Designing a minibinder for a thioredoxin family protein

Target, a thioredoxin family protein from Burkholderiales genera incertae sedis: MLAHGGARSAGLPVSYRAIVVQPTGLPTHAEFDLRPAIDQARREKKSLYVYLGADDCPYCRRYEAFLAQNAGELLPHFAGYLIVDLRSSLKISSKALIIRTNLGALPYAEFQRTIGDERARLLVYPSVWLLDTEVKPLMQMPAGTGTFQTVPEQLEILNLVQ

Starting binder: VSNKDVWELFSPEEQEKLIRIIKDFFGPEYGIDEEELEEFFERTPIVGLLRKFRRNLRKGEKISKIALRILRANYEDYLATR

The two are predicted to dock like this:
């Protein structure tokens, strides 16, 4: 429940109007179901911008603040995306994290392989995936905080869908 | 659409040009060669970047240094998982 109006509320800024996905299956698993968002993106002929953030992650707060502070410049460039906000936690191990798509319920490592990362990059927060509606990757943003958090860099990434 | 699908849409001339641009931008300290670069393409979720690069080459447009930095950061992630 993130109804707090403070400057550093967890999750993508409200102005981005993201589809918030809470995990199910806790405490054994954390399953994030992308199917409703995939279906909506297909109907609207949009790509997916999938944000995976954690509520106890300072790096996530910094990226979210960057998006909030620059919403005027960035929001028009999200127009081709359906924005999805996956609300995770640092307490959730990668072994318990499941991404459900139309391809099935995929443990994080298998999800990584299906989007083309055959070595299955370690779970990092925040993560951003730009996907088409067949869950094929346009891009997985590089790992690490502070990388690509300027307006020109974000525009370069967002404009990959043209 | 996969990275391989997009890479195969490049003409041989476009492939050669992109490889040169990437090698020049990354620099010799990365030690990248054509074989390693193609393996990186196949194993990294960067299809959007490859599409953008192909559009740039076909239109005679300069490839963005920002896009090349993003590619290099993806390459560093690829190396870290090896």
């Amino acid at each position: 429940m993130l109804a707090h109006g403070g400057a550093r509320s967890a999750g993508l800024p409200v102005s981005y109007r993201a589809i918030v996905v809470q995990p199910t299956g806790l405490p054994t698993h954390a399953e994030f179901d992308l199917r409703p968002a995939i279906d909506q993106a297909r109907r609207e002929k949009k790509s997916l911008y999938v944000y995976l953030g954690a509520d106890d992650c300072p790096y996530c707060r910094r990226y979210e603040a960057f998006l909030a502070q620059n919403a005027g410049e960035l929001l028009p460039h999200f127009a081709g995306y359906l924005i999805v906000d996956l609300r995770s936690s640092l307490k959730i191990s990668s072994k318990a994290l499941i991404i459900r798509t139309n391809l099935g319920a995929l443990p994080y490592a298998e999800f990584q392989r299906t989007i083309g990362d055959e070595r299955a990059r370690l779970l990092v927060y925040p993560s951003v995936w730009l996907l088409d509606t067949e869950v094929k990757p346009l891009m997985q943003m590089p790992a690490g905080t502070g990388t690509f958090q300027t307006v020109p860099e974000q525009l370069e990434i967002l404009n990959l869908v043209q | 659409v996969s990275n391989k699908d997009v890479w195969e849409l490049f003409s041989p001339e476009e492939q050669e040009k992109l490889i040169r641009i990437i090698k020049d931008f990354f620099g010799p300290e990365y030690g990248i060669d054509e074989e390693e670069l193609e393996e990186f393409f196949e194993r990294t979720p960067i299809v959007g970047l490859l599409r953008k690069f192909r559009r740039n080459l076909r239109k005679g447009e300069k490839i963005s240094k920002i896009a090349l930095r993003i590619l290099r950061a993806n390459y560093e992630d690829y190396l870290a998982t090896r």

Every structure and outcome here comes from computation, not from laboratory measurement.

Does predicted binding rise after replacing Leu49 with Phe and Ile70 with Tyr in the starting binder, our first template?

Result: No, it falls. In helix 4, Leu49 rests against the target's Met139 and Leu160, whereas Phe only grazes Leu160. In helix 5, Tyr70 hydrogen-bonds to the backbone of target Gln140, but the binder loses two backbone hydrogen bonds and Lys52's salt bridge to target Glu156. The rings may be too bulky for this seam.

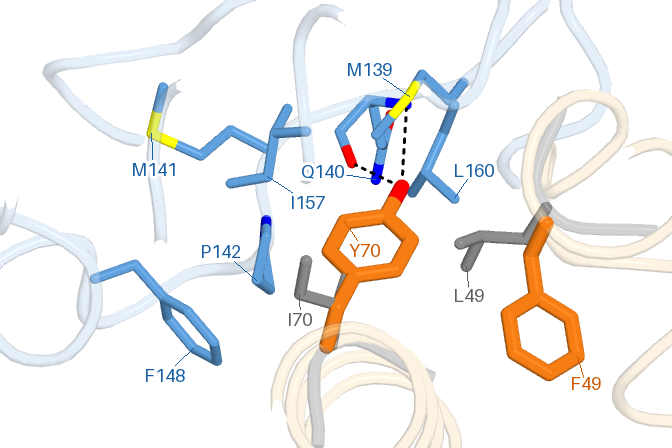
Ile70 to Tyr and Leu49 to Phe, with old side chains gray, new ones orange, and target residues including Met139, Gln140 and Leu160 blue. The close-ups each come from a single predicted structure, whose polar contacts are dashed; some don't hold up in repeat predictions, and the text doesn't count them.

What happens to binding in the variant with Arg55 to Met and Ile70 to Leu?

Result: It likely stays put, and the template is kept. Position 55, in helix 4, has little target contact either way. Leu70 keeps the target's Phe148 and Ile157 while trading Glu156 for Met139 and Pro142. This similar-sized hydrophobic side chain seems tolerated, although binder residues 44 and 45 lose their backbone hydrogen bonds.

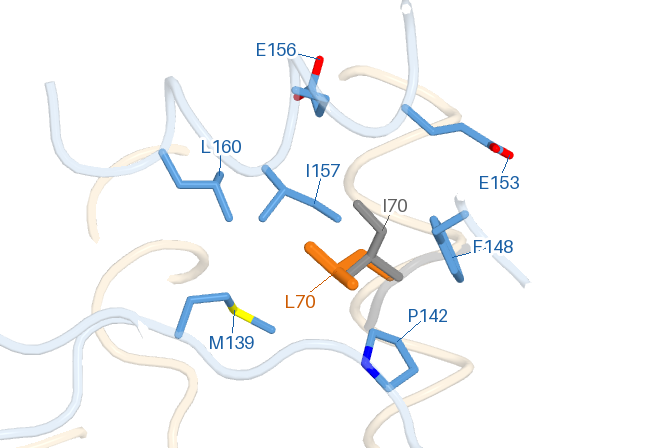
Ile70 to Leu, beside target Met139, Pro142, Phe148 and Ile157.

Would Arg69 to Lys, Thr81 to Ile and Arg82 to Val tighten or loosen the grip on the target?

Result: Neither, likely, so the template stands. Lys69, in helix 5, preserves the positive charge and the salt bridge to target Glu153. At the binder's tail, a backbone hydrogen bond to target Arg119 disappears, while Ile81 and Val82 both lean on that arginine, perhaps an even trade.

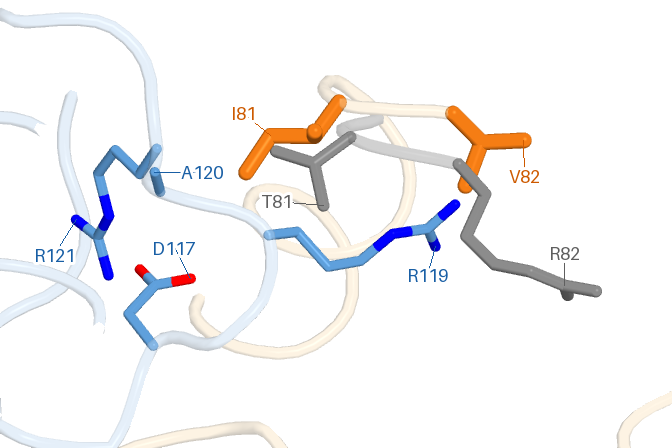
Thr81 to Ile and Arg82 to Val, near target Arg119 and Arg121.

Is binding predicted to rise after Pro45 to Met and Ile46 to Glu?

Result: No, it falls steeply, with no reliable placement on the target. In the template, Pro45 sits in the loop before helix 4, contacting the target's Asp117, Pro137 and Gln140 and forming a backbone hydrogen bond with Gln140. Ile46 just brushes target Leu138. Losing proline's rigidity or bringing charge near that leucine could be responsible.

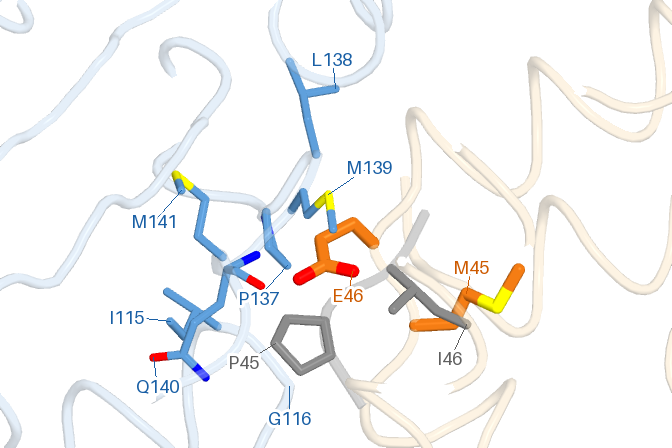
Pro45 to Met and Ile46 to Glu, laid onto the template's pose near target Pro137, Leu138 and Gln140.

What happens to binding with Arg43 to Trp and Ile66 to Phe?

Result: It likely goes far down, and no dependable complex emerges. The template's loop residue Arg43 lies against target Glu118, and Ile66, in helix 5, meets the target helix at Pro152, Glu153 and Glu156. Either site may lack room for an aromatic ring.

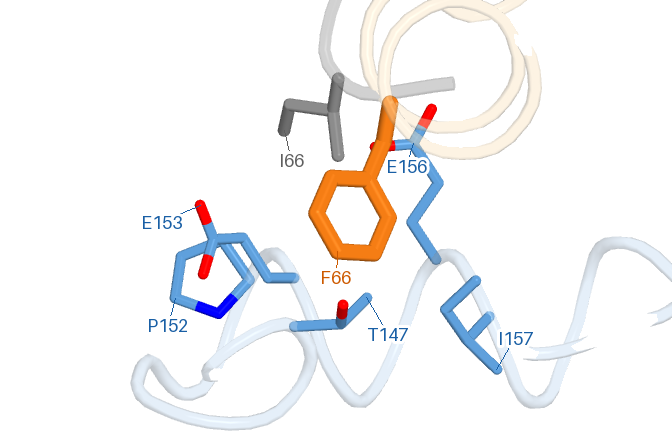
Ile66 to Phe, beside target Pro152, Glu153 and Glu156.

Would Pro45 to Tyr and Gly48 to Trp tighten or loosen the grip?

Result: Loosen it, the prediction says. Tyr45 touches the target's Pro137 and Leu138 but gives up proline's backbone hydrogen bond with Gln140. Trp48, in helix 4, still bonds to the Leu138 backbone, as glycine does, yet binder Leu49 leaves target Met139. The added bulk plausibly disturbs the close approach to this target strand.

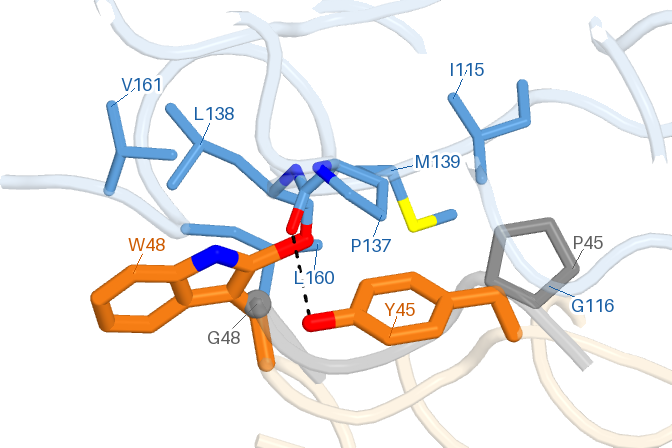
Pro45 to Tyr and Gly48 to Trp, near target Pro137, Leu138 and Met139.

Does predicted binding rise after Arg43 to Val, Thr44 to Asn and Ile66 to Ala?

Result: Yes, it rises, and this variant becomes the template. Val43 adds a backbone hydrogen bond with target Glu118, while neighboring Asn44 loses threonine's bond with target Gly116. Ala66 reaches the same three target residues as isoleucine. Elsewhere, binder Ile46 meets target Met139, and binder Asn74 bonds to the target's Gln140 backbone. Smaller side chains may let the binder settle better, though no single replacement can be credited.

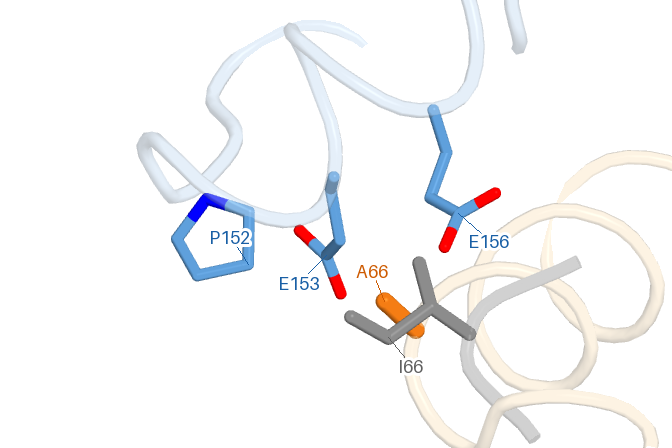
Ile66 to Ala, beside target Pro152, Glu153 and Glu156.

What happens to binding in the variant with Glu36 to Ile, Val43 to His and Asn74 to His?

Result: It likely drops sharply. Position 36, in helix 3, goes from a faint contact to no steady one. His43 forfeits the backbone bond with target Glu118. His74, in helix 5, retains the bond to target Gln140 and adds Met139, but binder Asp77 loses its salt bridge to target Arg121. The larger rings may displace these neighboring interactions.

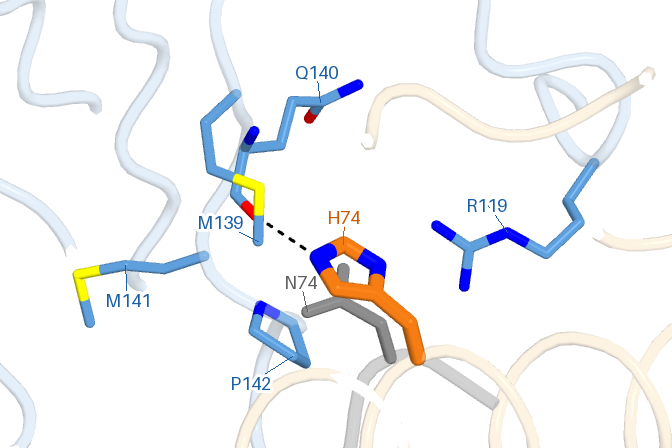
Asn74 to His, near target Met139, Gln140 and Pro142.

Would Glu36 to Asp and Val43 to Ser tighten or loosen the grip?

Result: Tighten it, by prediction, making this the new template. Asp36 has no steady target contact. Ser43 lies against target Arg119, and the backbone hydrogen bond with target Glu118 passes from binder residue 43 to Glu42, while binder Tyr78 loses a backbone bond to Arg119. A small polar residue may suit this charged target loop, though the two replacements are not tested separately.

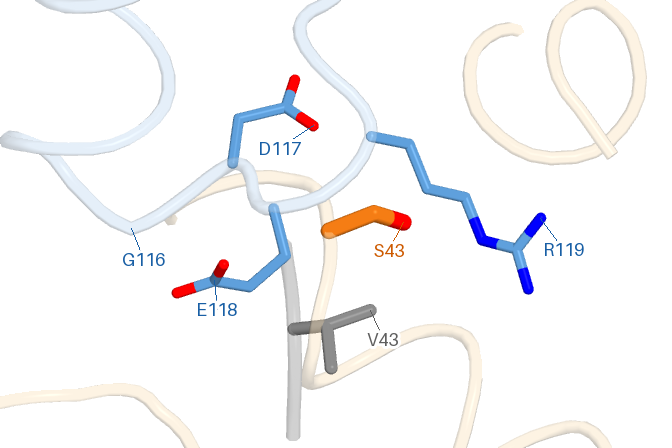
Val43 to Ser, beside target Glu118 and Arg119.

Is binding expected to rise after Pro45 to Glu, Ile46 to Gly and Ile70 to Val?

Result: No, it falls heavily, leaving no trustworthy pose. In the template, Pro45 now also touches target Ile115, Ile46 covers target Met139, and Ile70 meets target Glu153 and Ile157. All three replacements remove hydrophobic surface, and glutamate and glycine probably make the loop floppier too.

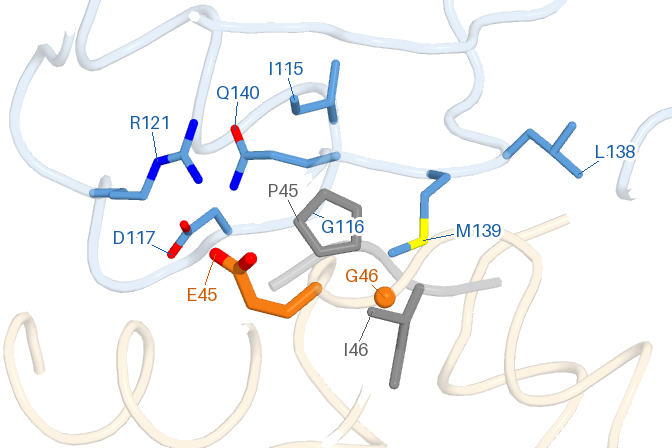
Pro45 to Glu and Ile46 to Gly, laid onto the template's pose near target Ile115, Met139 and Gln140.

What happens to binding with Glu39 to Asn, Leu49 to Tyr and Arg82 to Lys?

Result: It likely goes far down, and the binder cannot be placed with confidence. Neutral asparagine cannot reproduce the salt bridge from Glu39, in helix 3, to target Arg119. Tyrosine may fit poorly where Leu49 meets the target's Met139 and Leu160. Terminal Arg82 has little contact to lose.

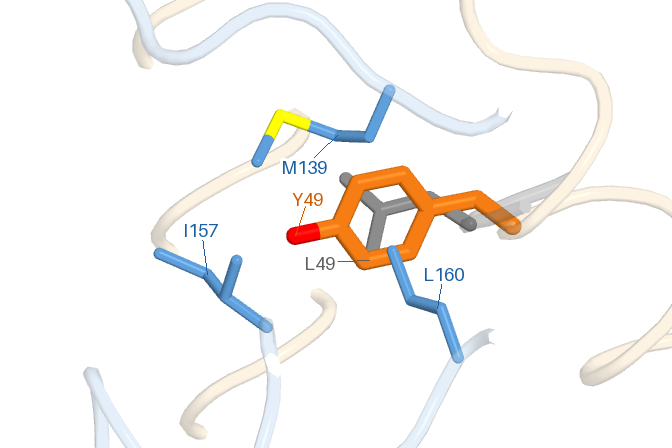
Leu49 to Tyr, near target Met139, Ile157 and Leu160.

Would Asn44 to His, Asn74 to Trp and Arg82 to Trp tighten or loosen the grip?

Result: Loosen it greatly, in the prediction, with no convincing bound arrangement. The template's Asn44 and Arg82 only skim the target, but Asn74 bonds to the target's Gln140 backbone and rests on Pro142. Crowding by tryptophan there is a reasonable, unproven explanation.

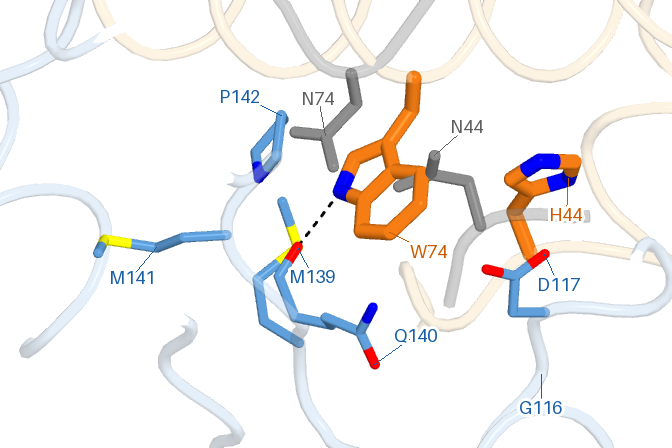
Asn74 to Trp and Asn44 to His, near target Asp117, Gln140 and Pro142.

Does predicted binding rise after Gly48 to Met, Lys52 to Arg and Ile70 to Val?

Result: No, it falls a long way. Met48 adds contact with the target's Leu138 and Leu160. Arg52, in helix 4, keeps the Glu156 salt bridge and bonds to the target's Asn159 backbone, while Val70 adds target Phe148. However, binder Glu42 and Ser43 lose their hold on target Glu118 and Arg119. A side chain at 48 may shift the binder enough to cost it those contacts.

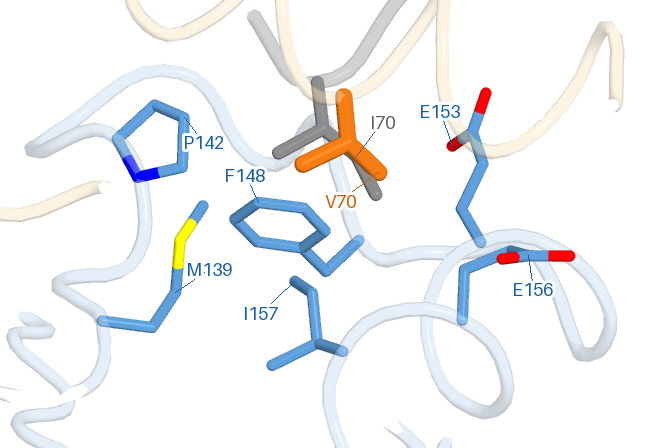
Ile70 to Val, near target Phe148, Glu153 and Ile157.

What happens to binding in the variant with Arg69 to Glu and Ile70 to Val?

Result: It likely goes down steeply. Arg69's salt bridge gives way to a negative charge close to the target's negative Glu153. Val70 keeps isoleucine's partners and adds target Met139. Repulsion is the natural inference, but valine may contribute, since every variant carrying it fares poorly.

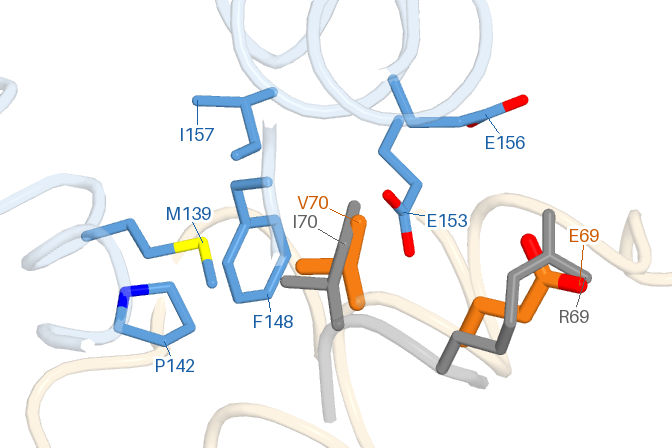
Ile70 to Val and Arg69 to Glu, near target Met139, Glu153 and Ile157.

Would Gly48 to Ala and Leu49 to Ile tighten or loosen the grip?

Result: Loosen it considerably, by prediction. Ala48 keeps the backbone bond with target Leu138 and touches Leu160, but Ile49 misses target Met139. Binder Glu39, Glu42 and Ser43 also lose interactions with target Glu118 and Arg119. Even an added methyl group or a moved branch appears enough to upset the fit.

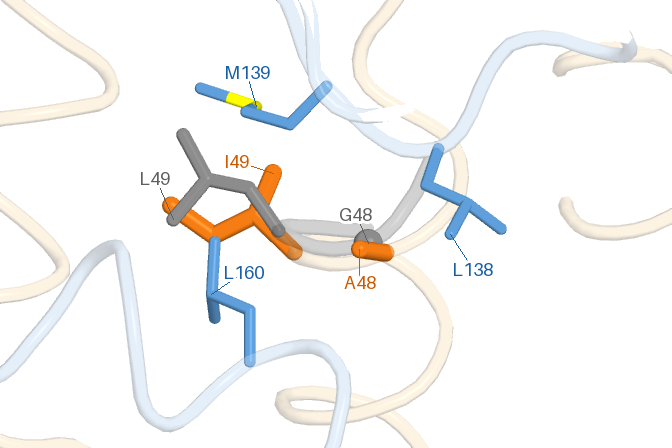
Gly48 to Ala and Leu49 to Ile, beside target Leu138, Met139 and Leu160.

The best design overall carries Glu36 to Asp, Arg43 to Ser, Thr44 to Asn and Ile66 to Ala. It has a confidently modelled interface and is predicted to bind far better than the starting binder.

Final binder: VSNKDVWELFSPEEQEKLIRIIKDFFGPEYGIDEEDLEEFFESNPIVGLLRKFRRNLRKGEKISKAALRILRANYEDYLATR

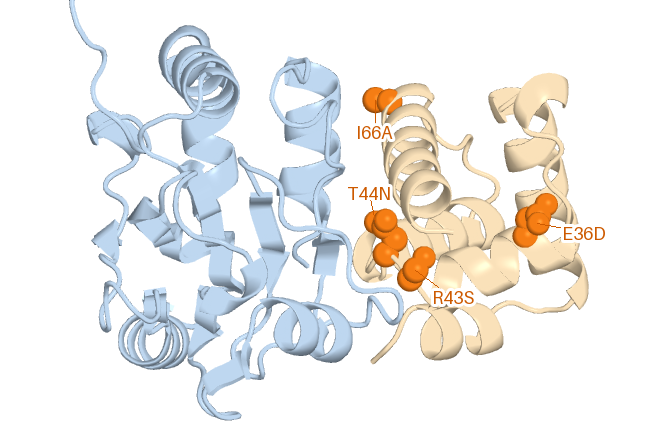
The final complex, with the target pale blue, the binder pale orange, and side chains that differ from the start as orange spheres.

For this target, the predictions favor a close backbone fit along its Leu138 to Gln140 strand, made by the binder's rigid Pro45, Val47 and tiny Gly48, with compact, polar Asn74 alongside. They favor hydrophobic Ile46 and Leu49 against target Met139, Ile or Leu at binder position 70 against target Ile157, and small residues at binder positions 43 and 66.

Around this core, they favor complementary charges: binder Lys52 facing target Glu156, Arg or Lys at 69 facing Glu153, Glu39 facing Arg119, and Asp77 facing Arg121. They disfavor replacing Pro45, Gly48 or Leu49, placing aromatic rings at 43, 66, 70 or 74, shortening Ile70 to Val, and putting a negative charge at 69. Because replacements always come in groups, these preferences remain inferences about individual positions.